# Side-chain changes in a minibinder against a Rhodanobacter DUF3887 protein

The starting design, a 63-residue minibinder, lays its first and third helices and the following loop against a DUF3887 domain-containing protein from an unclassified Rhodanobacter. All structures and binding effects here are model predictions, not experimental results.

Target sequence: MSSKLLDDLDHGQYAAAGADFDTKMKVLTPERLQSFWEKLPERWGALGARDNARLVQKDGNDIVVTPLHFGDKVANAVVVCTPAGQISGFHVFLQP

Starting design: MSPETREIVDMYVFVHRLRAKSGGKLTPEVRRKIRRGLRRMSPRAREIFLESQENNPLYPLPL

Structure prediction before any mutation:
Amino acid sequence: MSSKLLDDLDHGQYAAAGADFDTKMKVLTPERLQSFWEKLPERWGALGARDNARLVQKDGNDIVVTPLHFGDKVANAVVVCTPAGQISGFHVFLQP
Amino acid sequence: MSPETREIVDMYVFVHRLRAKSGGKLTPEVRRKIRRGLRRMSPRAREIFLESQENNPLYPLPL
């Protein structure tokens, strides 16, 4: 689920990326996702490698943390997956 | 996973759970709980969390 989201974003498939979003996440239209995603390499460097994801289970949710390399910077992509198989959170922040 | 990264992830999960309980509504009570949670974070983790909100408007934070 989280790897599909990131793959869709990497391939510019912004409508497909949001297919599994829960209702509140639908405010992230394909246009908003595109604007957000395309600004990251402008800000941090060209998107390169993706490291192995780490799974954290909390409050009944699967939280998948995937390190993404933007040039010499590394960011964590955080995807929150509900038991119903929907994406209820998506966040990206630079590693401390 | 670094301690600061864990704090940030935990804060996202906390906010996510609060919004789910309120039916997605950002009531004054939910906002107060979010502010309290931010105060409990280490200064570095809080700074990164807030910066991520400004740079990534995917999840507006009601402060």

Binder Thr5, Ile8, Tyr12, Ile48 and Ser52 gather around Phe93 on a target strand. Binder Asp10 forms a salt bridge with target Lys58, while the loop reaches target Leu28 and Phe36. Each round alters the parent, meaning the best design so far, and is compared with it.

## Round 1: asparagine in place of Leu26

Binder Leu26, a loop residue with no lasting target contact, becomes asparagine. Predicted binding is essentially unchanged, and the parent stays. Asparagine also remains clear of the target, which probably explains why polarity matters little here.

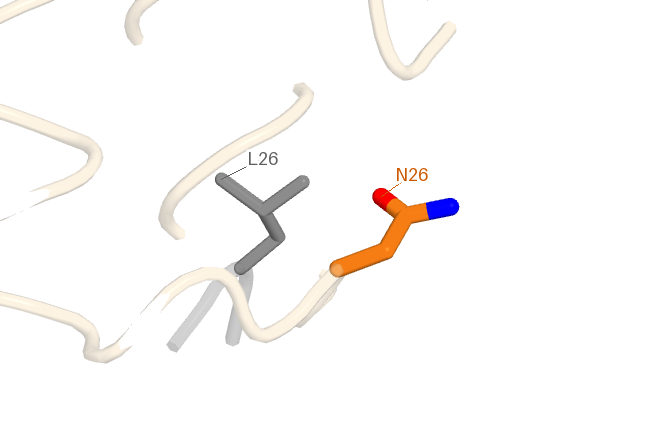
Asparagine in place of Leu26, with no target residue near enough to draw; close-ups show old side chains gray, new ones orange and target residues blue. Throughout, dashed lines are the polar contacts of just the one model drawn; the text counts only contacts that most of the models share.

## Round 2: methionine in place of Leu58

Methionine replaces binder Leu58, which rests in the loop against target Leu28, Phe36 and Phe90. The modelled interaction is about as strong as before, so leucine stays. Methionine keeps target Leu28 and trades the aromatic rings for Met25, plausibly an even exchange of hydrophobic contacts.

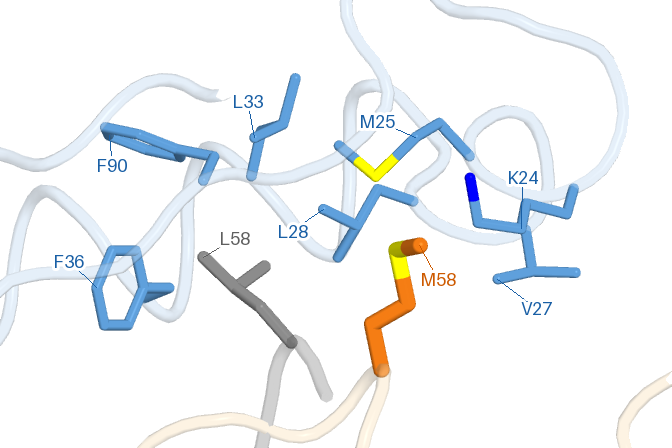
Methionine in place of Leu58, with target Met25, Leu28, Phe36 and Phe90.

## Round 3: tyrosine in place of Ile48

In the third helix, binder Ile48 lies against target Phe93 and Pro96 and is changed to tyrosine. This is predicted to stabilize the complex, and the variant becomes the parent.

Tyr48 extends along target Leu94, Gln95 and Pro96, and binder Ile8 now meets Pro96 too. Aromatic rings stack well against proline, and the larger side chain probably covers this end of the target more fully.

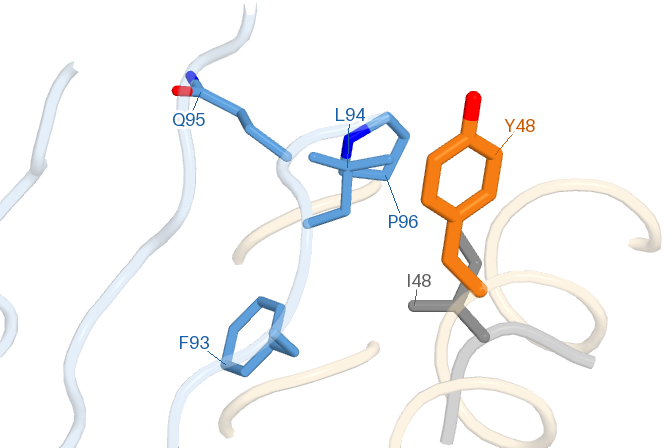
Tyrosine in place of Ile48, with target Phe93, Leu94, Gln95 and Pro96.

## Round 4: histidine in place of Asn55

Binder Asn55, in the third helix, only grazes target Phe36, Arg43 and His91 in this parent. With histidine there, predicted binding is much stronger. The new parent carries both Tyr48 and His55.

His55 settles against target Arg43. Nearby, binder Phe49 reaches target Phe93, and binder Ser52 hydrogen-bonds to the backbone of target Leu94. A neutral imidazole ring can lie against arginine's flat charged group, which may help seat the whole helix.

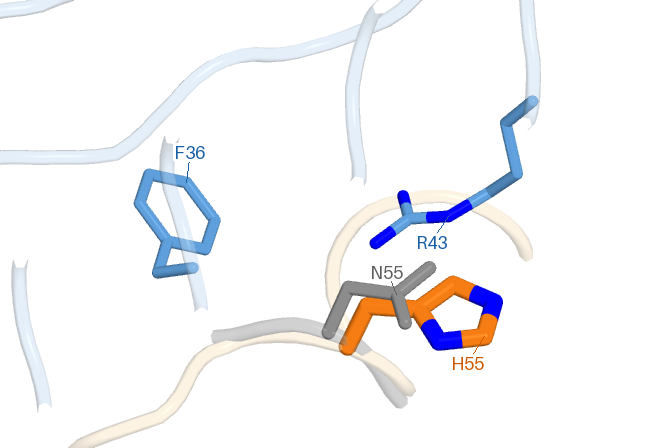
Histidine in place of Asn55, with target Phe36 and Arg43.

## Round 5: methionine in place of Val13

Methionine is substituted for binder Val13, which touches target Ile63 from the first helix. The modelled interaction gets weaker, and valine is kept.

Met13 reaches target Lys58 and Val80 as well as Ile63. However, binder His16 leaves target Gly89, and the backbone of binder Ala20 loses its hydrogen bond to target Lys24. The longer side chain may displace this part of the helix.

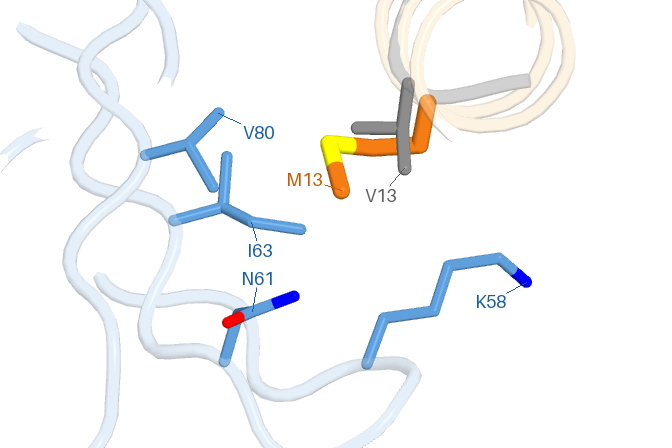
Methionine in place of Val13, with target Lys58, Ile63 and Val80.

## Round 6: tyrosine in place of Leu58

Binder Leu58, now resting on target Leu28, becomes tyrosine. The result is a large predicted loss, and the parent stands.

Tyrosine contacts target Lys24, Met25, Val27 and Leu28 and hydrogen-bonds to the Lys24 backbone. Meanwhile, hydrogen bonds from binder Ser52 to target Leu94 and from binder Pro57 to target Arg32 disappear. Accommodating a rigid ring may pull the neighboring segment out of position.

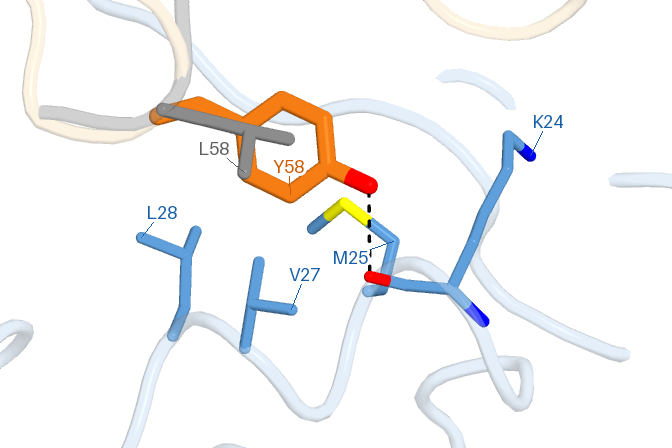
Tyrosine in place of Leu58, with target Lys24, Met25, Val27 and Leu28.

## Round 7: valine in place of Ile8

Binder Ile8 bridges target Phe93 and Pro96 from the first helix and is shortened to valine. Predicted binding is far weaker, so isoleucine remains.

Val8 keeps target Phe93 but misses Pro96. Binder Phe49 also leaves Phe93, and binder Ser52 loses its bond to target Leu94. The extra carbon of isoleucine seems to support the packing of both helices here.

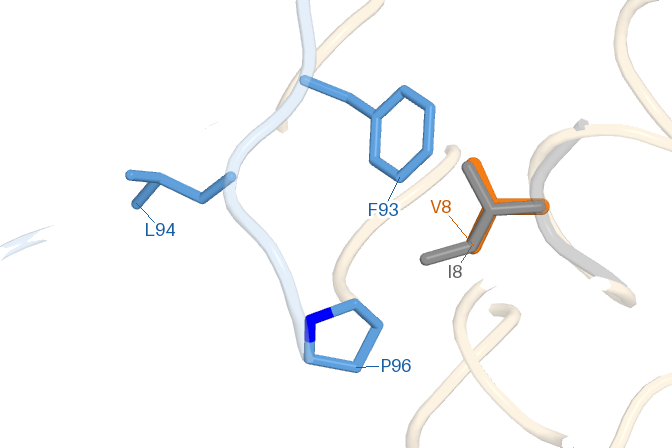
Valine in place of Ile8, with target Phe93, Leu94 and Pro96.

## Round 8: glutamate in place of Gln53

Glutamate replaces binder Gln53, a third-helix residue in marginal contact with target His91 and Phe93. The change is predicted to destabilize the complex greatly and is dropped.

Glu53 lies against target Phe93, while first-helix contacts with target Gly89 and Lys24 are lost. Placing a negative charge beside a hydrophobic ring may cost it favorable contact with water.

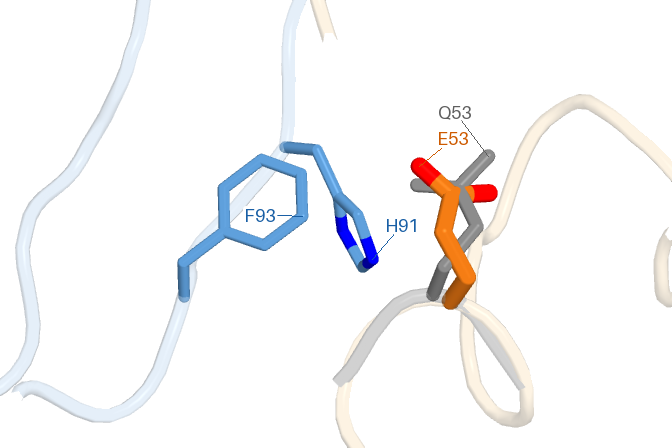
Glutamate in place of Gln53, with target His91 and Phe93.

## Round 9: isoleucine in place of Tyr48

Binder Tyr48, lying along target Leu94, Gln95 and Pro96, reverts to isoleucine while His55 stays. The modelled interaction gets much weaker, and tyrosine is retained.

Ile48 returns to target Phe93 and Pro96, the binder shifts, and its Met1 and Val9 leave target Val65. Tyrosine is thus favored with either residue tried at position 55, perhaps because its reach helps fix the binder's orientation.

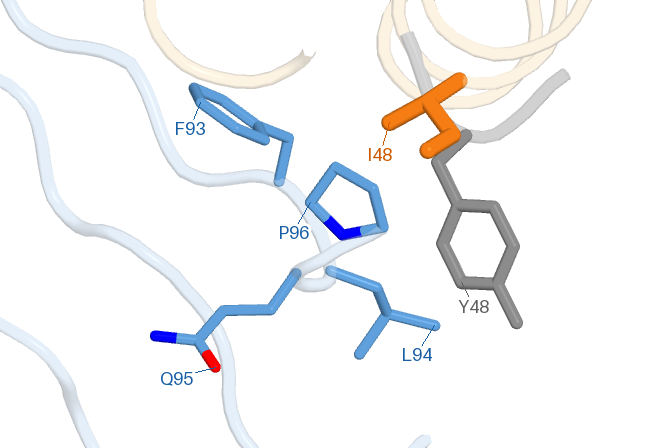
Isoleucine in place of Tyr48, with target Phe93, Leu94, Gln95 and Pro96.

## Round 10: leucine in place of Val13

Binder Val13, against target Ile63, is changed to leucine. This brings a predicted loss, leaving the parent as it is.

Leucine still touches target Ile63, but the binder's contacts with target Gly89 and Lys24 vanish, as they do with methionine. Both replacements are larger than valine, suggesting that space here is limited.

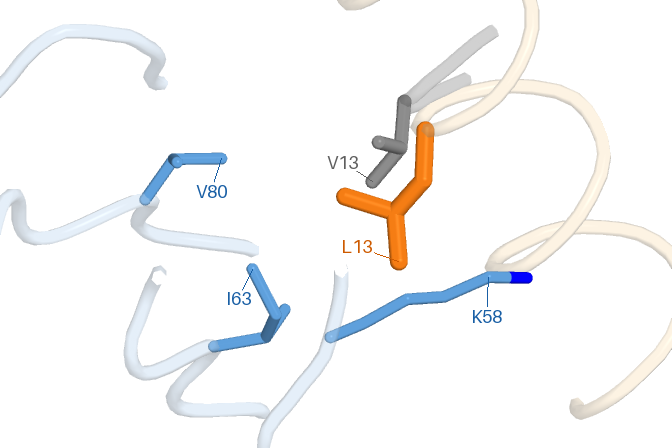
Leucine in place of Val13, with target Lys58, Ile63 and Val80.

## Round 11: proline in place of Tyr59

Proline replaces binder Tyr59, a loop residue without persistent target contact in this parent. Predicted binding becomes much weaker, and the change is discarded.

Pro59 just brushes target Arg32, yet binder Tyr12 loses target Val78 and its hydrogen bond to the Phe90 backbone. The local contacts do not explain the outcome, although proline could restrict the loop's shape.

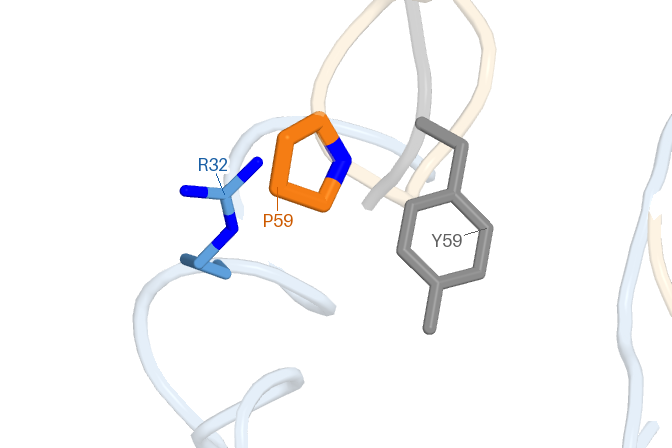
Proline in place of Tyr59, with target Arg32.

## Round 12: glycine in place of His16

Binder His16, in the first helix, hydrogen-bonds to the backbone of target Ser88 and lies against Gly89. Changing it to glycine gives a large predicted loss, so histidine stays.

Gly16 makes only a glancing contact with target Lys24. The binder moves, and its Tyr12 loses target Val78 and Phe90. Removing the side chain probably costs an anchor, and glycine may also loosen the helix.

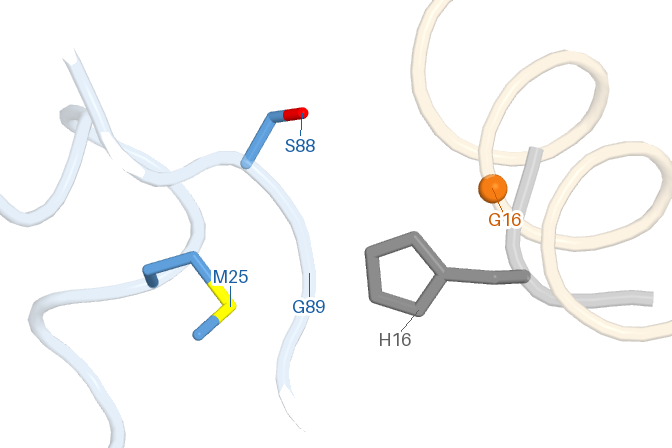
Glycine in place of His16, with target Met25, Ser88 and Gly89.

## Round 13: leucine in place of Pro57

Binder Pro57 sits in the loop against target Leu28 and Phe36, with its backbone hydrogen-bonded to target Arg32. Leucine here is predicted to destabilize the complex markedly and is not adopted.

Leu57 keeps these contacts and adds target Phe90, but binder Leu58 loses target Leu28. Proline's rigidity may hold the loop so that both neighbors fit.

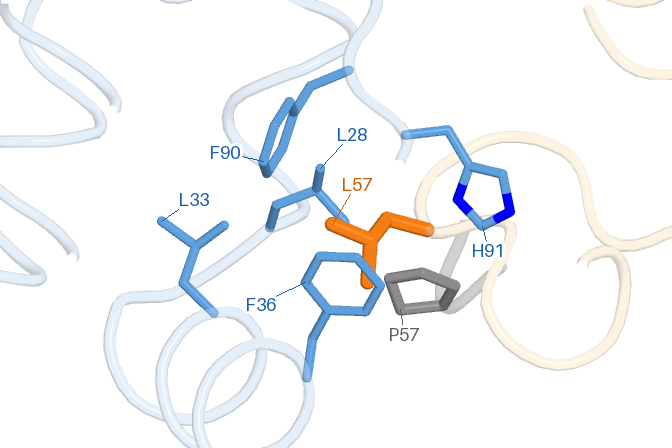
Leucine in place of Pro57, with target Leu28, Phe36 and Phe90.

## Round 14: lysine in place of Leu58

Lysine is substituted for binder Leu58, which touches target Leu28. The modelled interaction gets far weaker, and leucine remains.

The lysine lies along target Met25, Val27 and Leu28 with no salt bridge, and binder Tyr12 loses target Val78 and Phe90. Taken with methionine and tyrosine, this suggests a site suited to uncharged, nonaromatic, hydrophobic side chains.

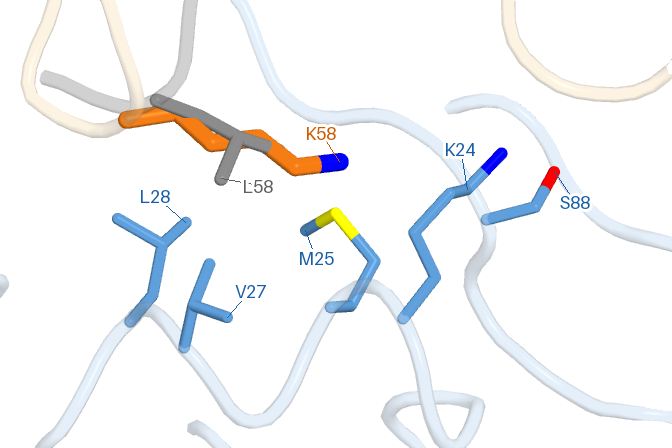
Lysine in place of Leu58, with target Lys24, Met25, Val27 and Leu28.

## Round 15: arginine in place of His55

Binder His55, resting against target Arg43, becomes arginine. A large predicted loss follows, and histidine is kept.

Arg55 still touches target Arg43, bringing like charges together. The binder shifts, losing contacts with target Val65, Val78 and Phe90. Repulsion is a likely cause, which neutral histidine would avoid while offering a broader face than asparagine.

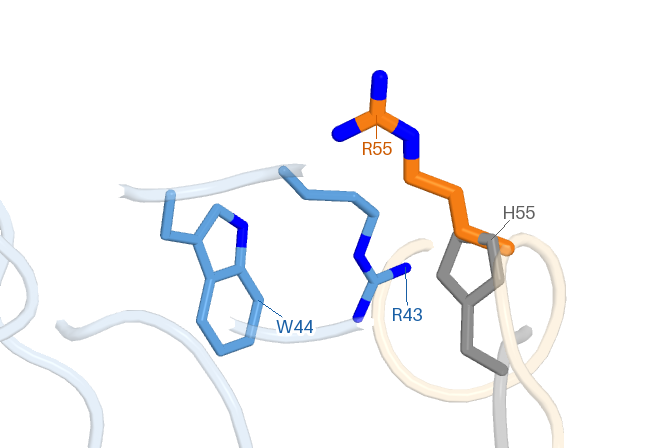
Arginine in place of His55, with target Arg43 and Trp44.

## Round 16: histidine in place of Arg17

Histidine replaces binder Arg17, which forms a salt bridge from the first helix to target Asp59. Predicted binding is much weaker, so arginine stays.

His17 finds no stable partner, and binder Tyr12 and Phe49 leave target Phe93. Histidine probably lacks the length and charge to hold the aspartate.

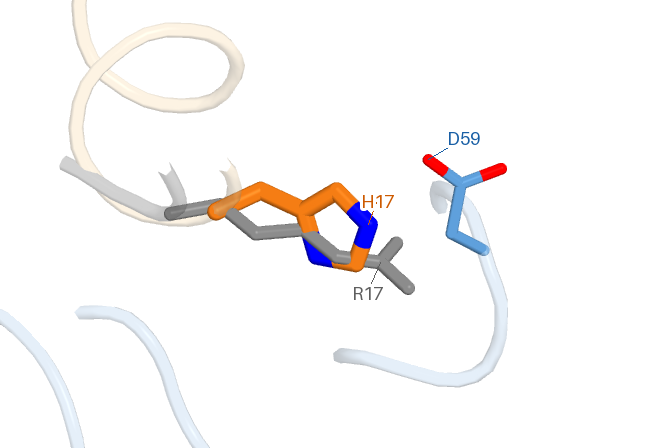
Histidine in place of Arg17, with target Asp59.

## The resulting design

The best design comes from round 4, with tyrosine in place of Ile48 and histidine in place of Asn55. Its predicted binding is much stronger than the starting design's, and its interface is modelled with confidence.

Final design: MSPETREIVDMYVFVHRLRAKSGGKLTPEVRRKIRRGLRRMSPRAREYFLESQEHNPLYPLPL

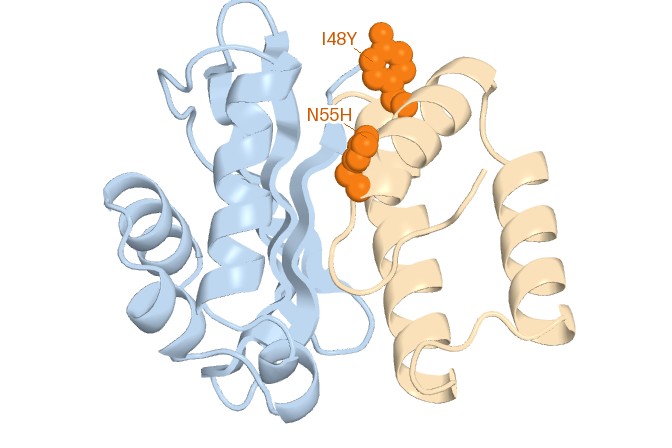
The final complex, with the target pale blue, the binder pale orange and the changed side chains, Tyr48 and His55, as orange spheres.

## What the predictions favor

The predictions favor hydrophobic cover from target Phe93 to Pro96, supplied by binder Ile8, Tyr12, Phe49 and an aromatic ring at position 48. Opposite target Arg43, binder position 55 does best with histidine. The first helix needs a small hydrophobic residue at 13 against target Ile63, a hydrogen-bonding histidine at 16 beside target Ser88, and a long positive side chain at 17 for target Asp59. The binder's salt bridge from Asp10 to target Lys58 is present in the final model but untested. In the binder loop, rigid Pro57 and aliphatic Leu58 suit the patch around target Leu28.

The models argue against shortening binder Ile8 or His16, enlarging Val13, and placing negative charge at 53, positive charge at 55, tyrosine or lysine at 58, or proline at 59. Extra contact at one position is often accompanied by losses elsewhere, so the favored side chains are those that fit while preserving the surrounding interface.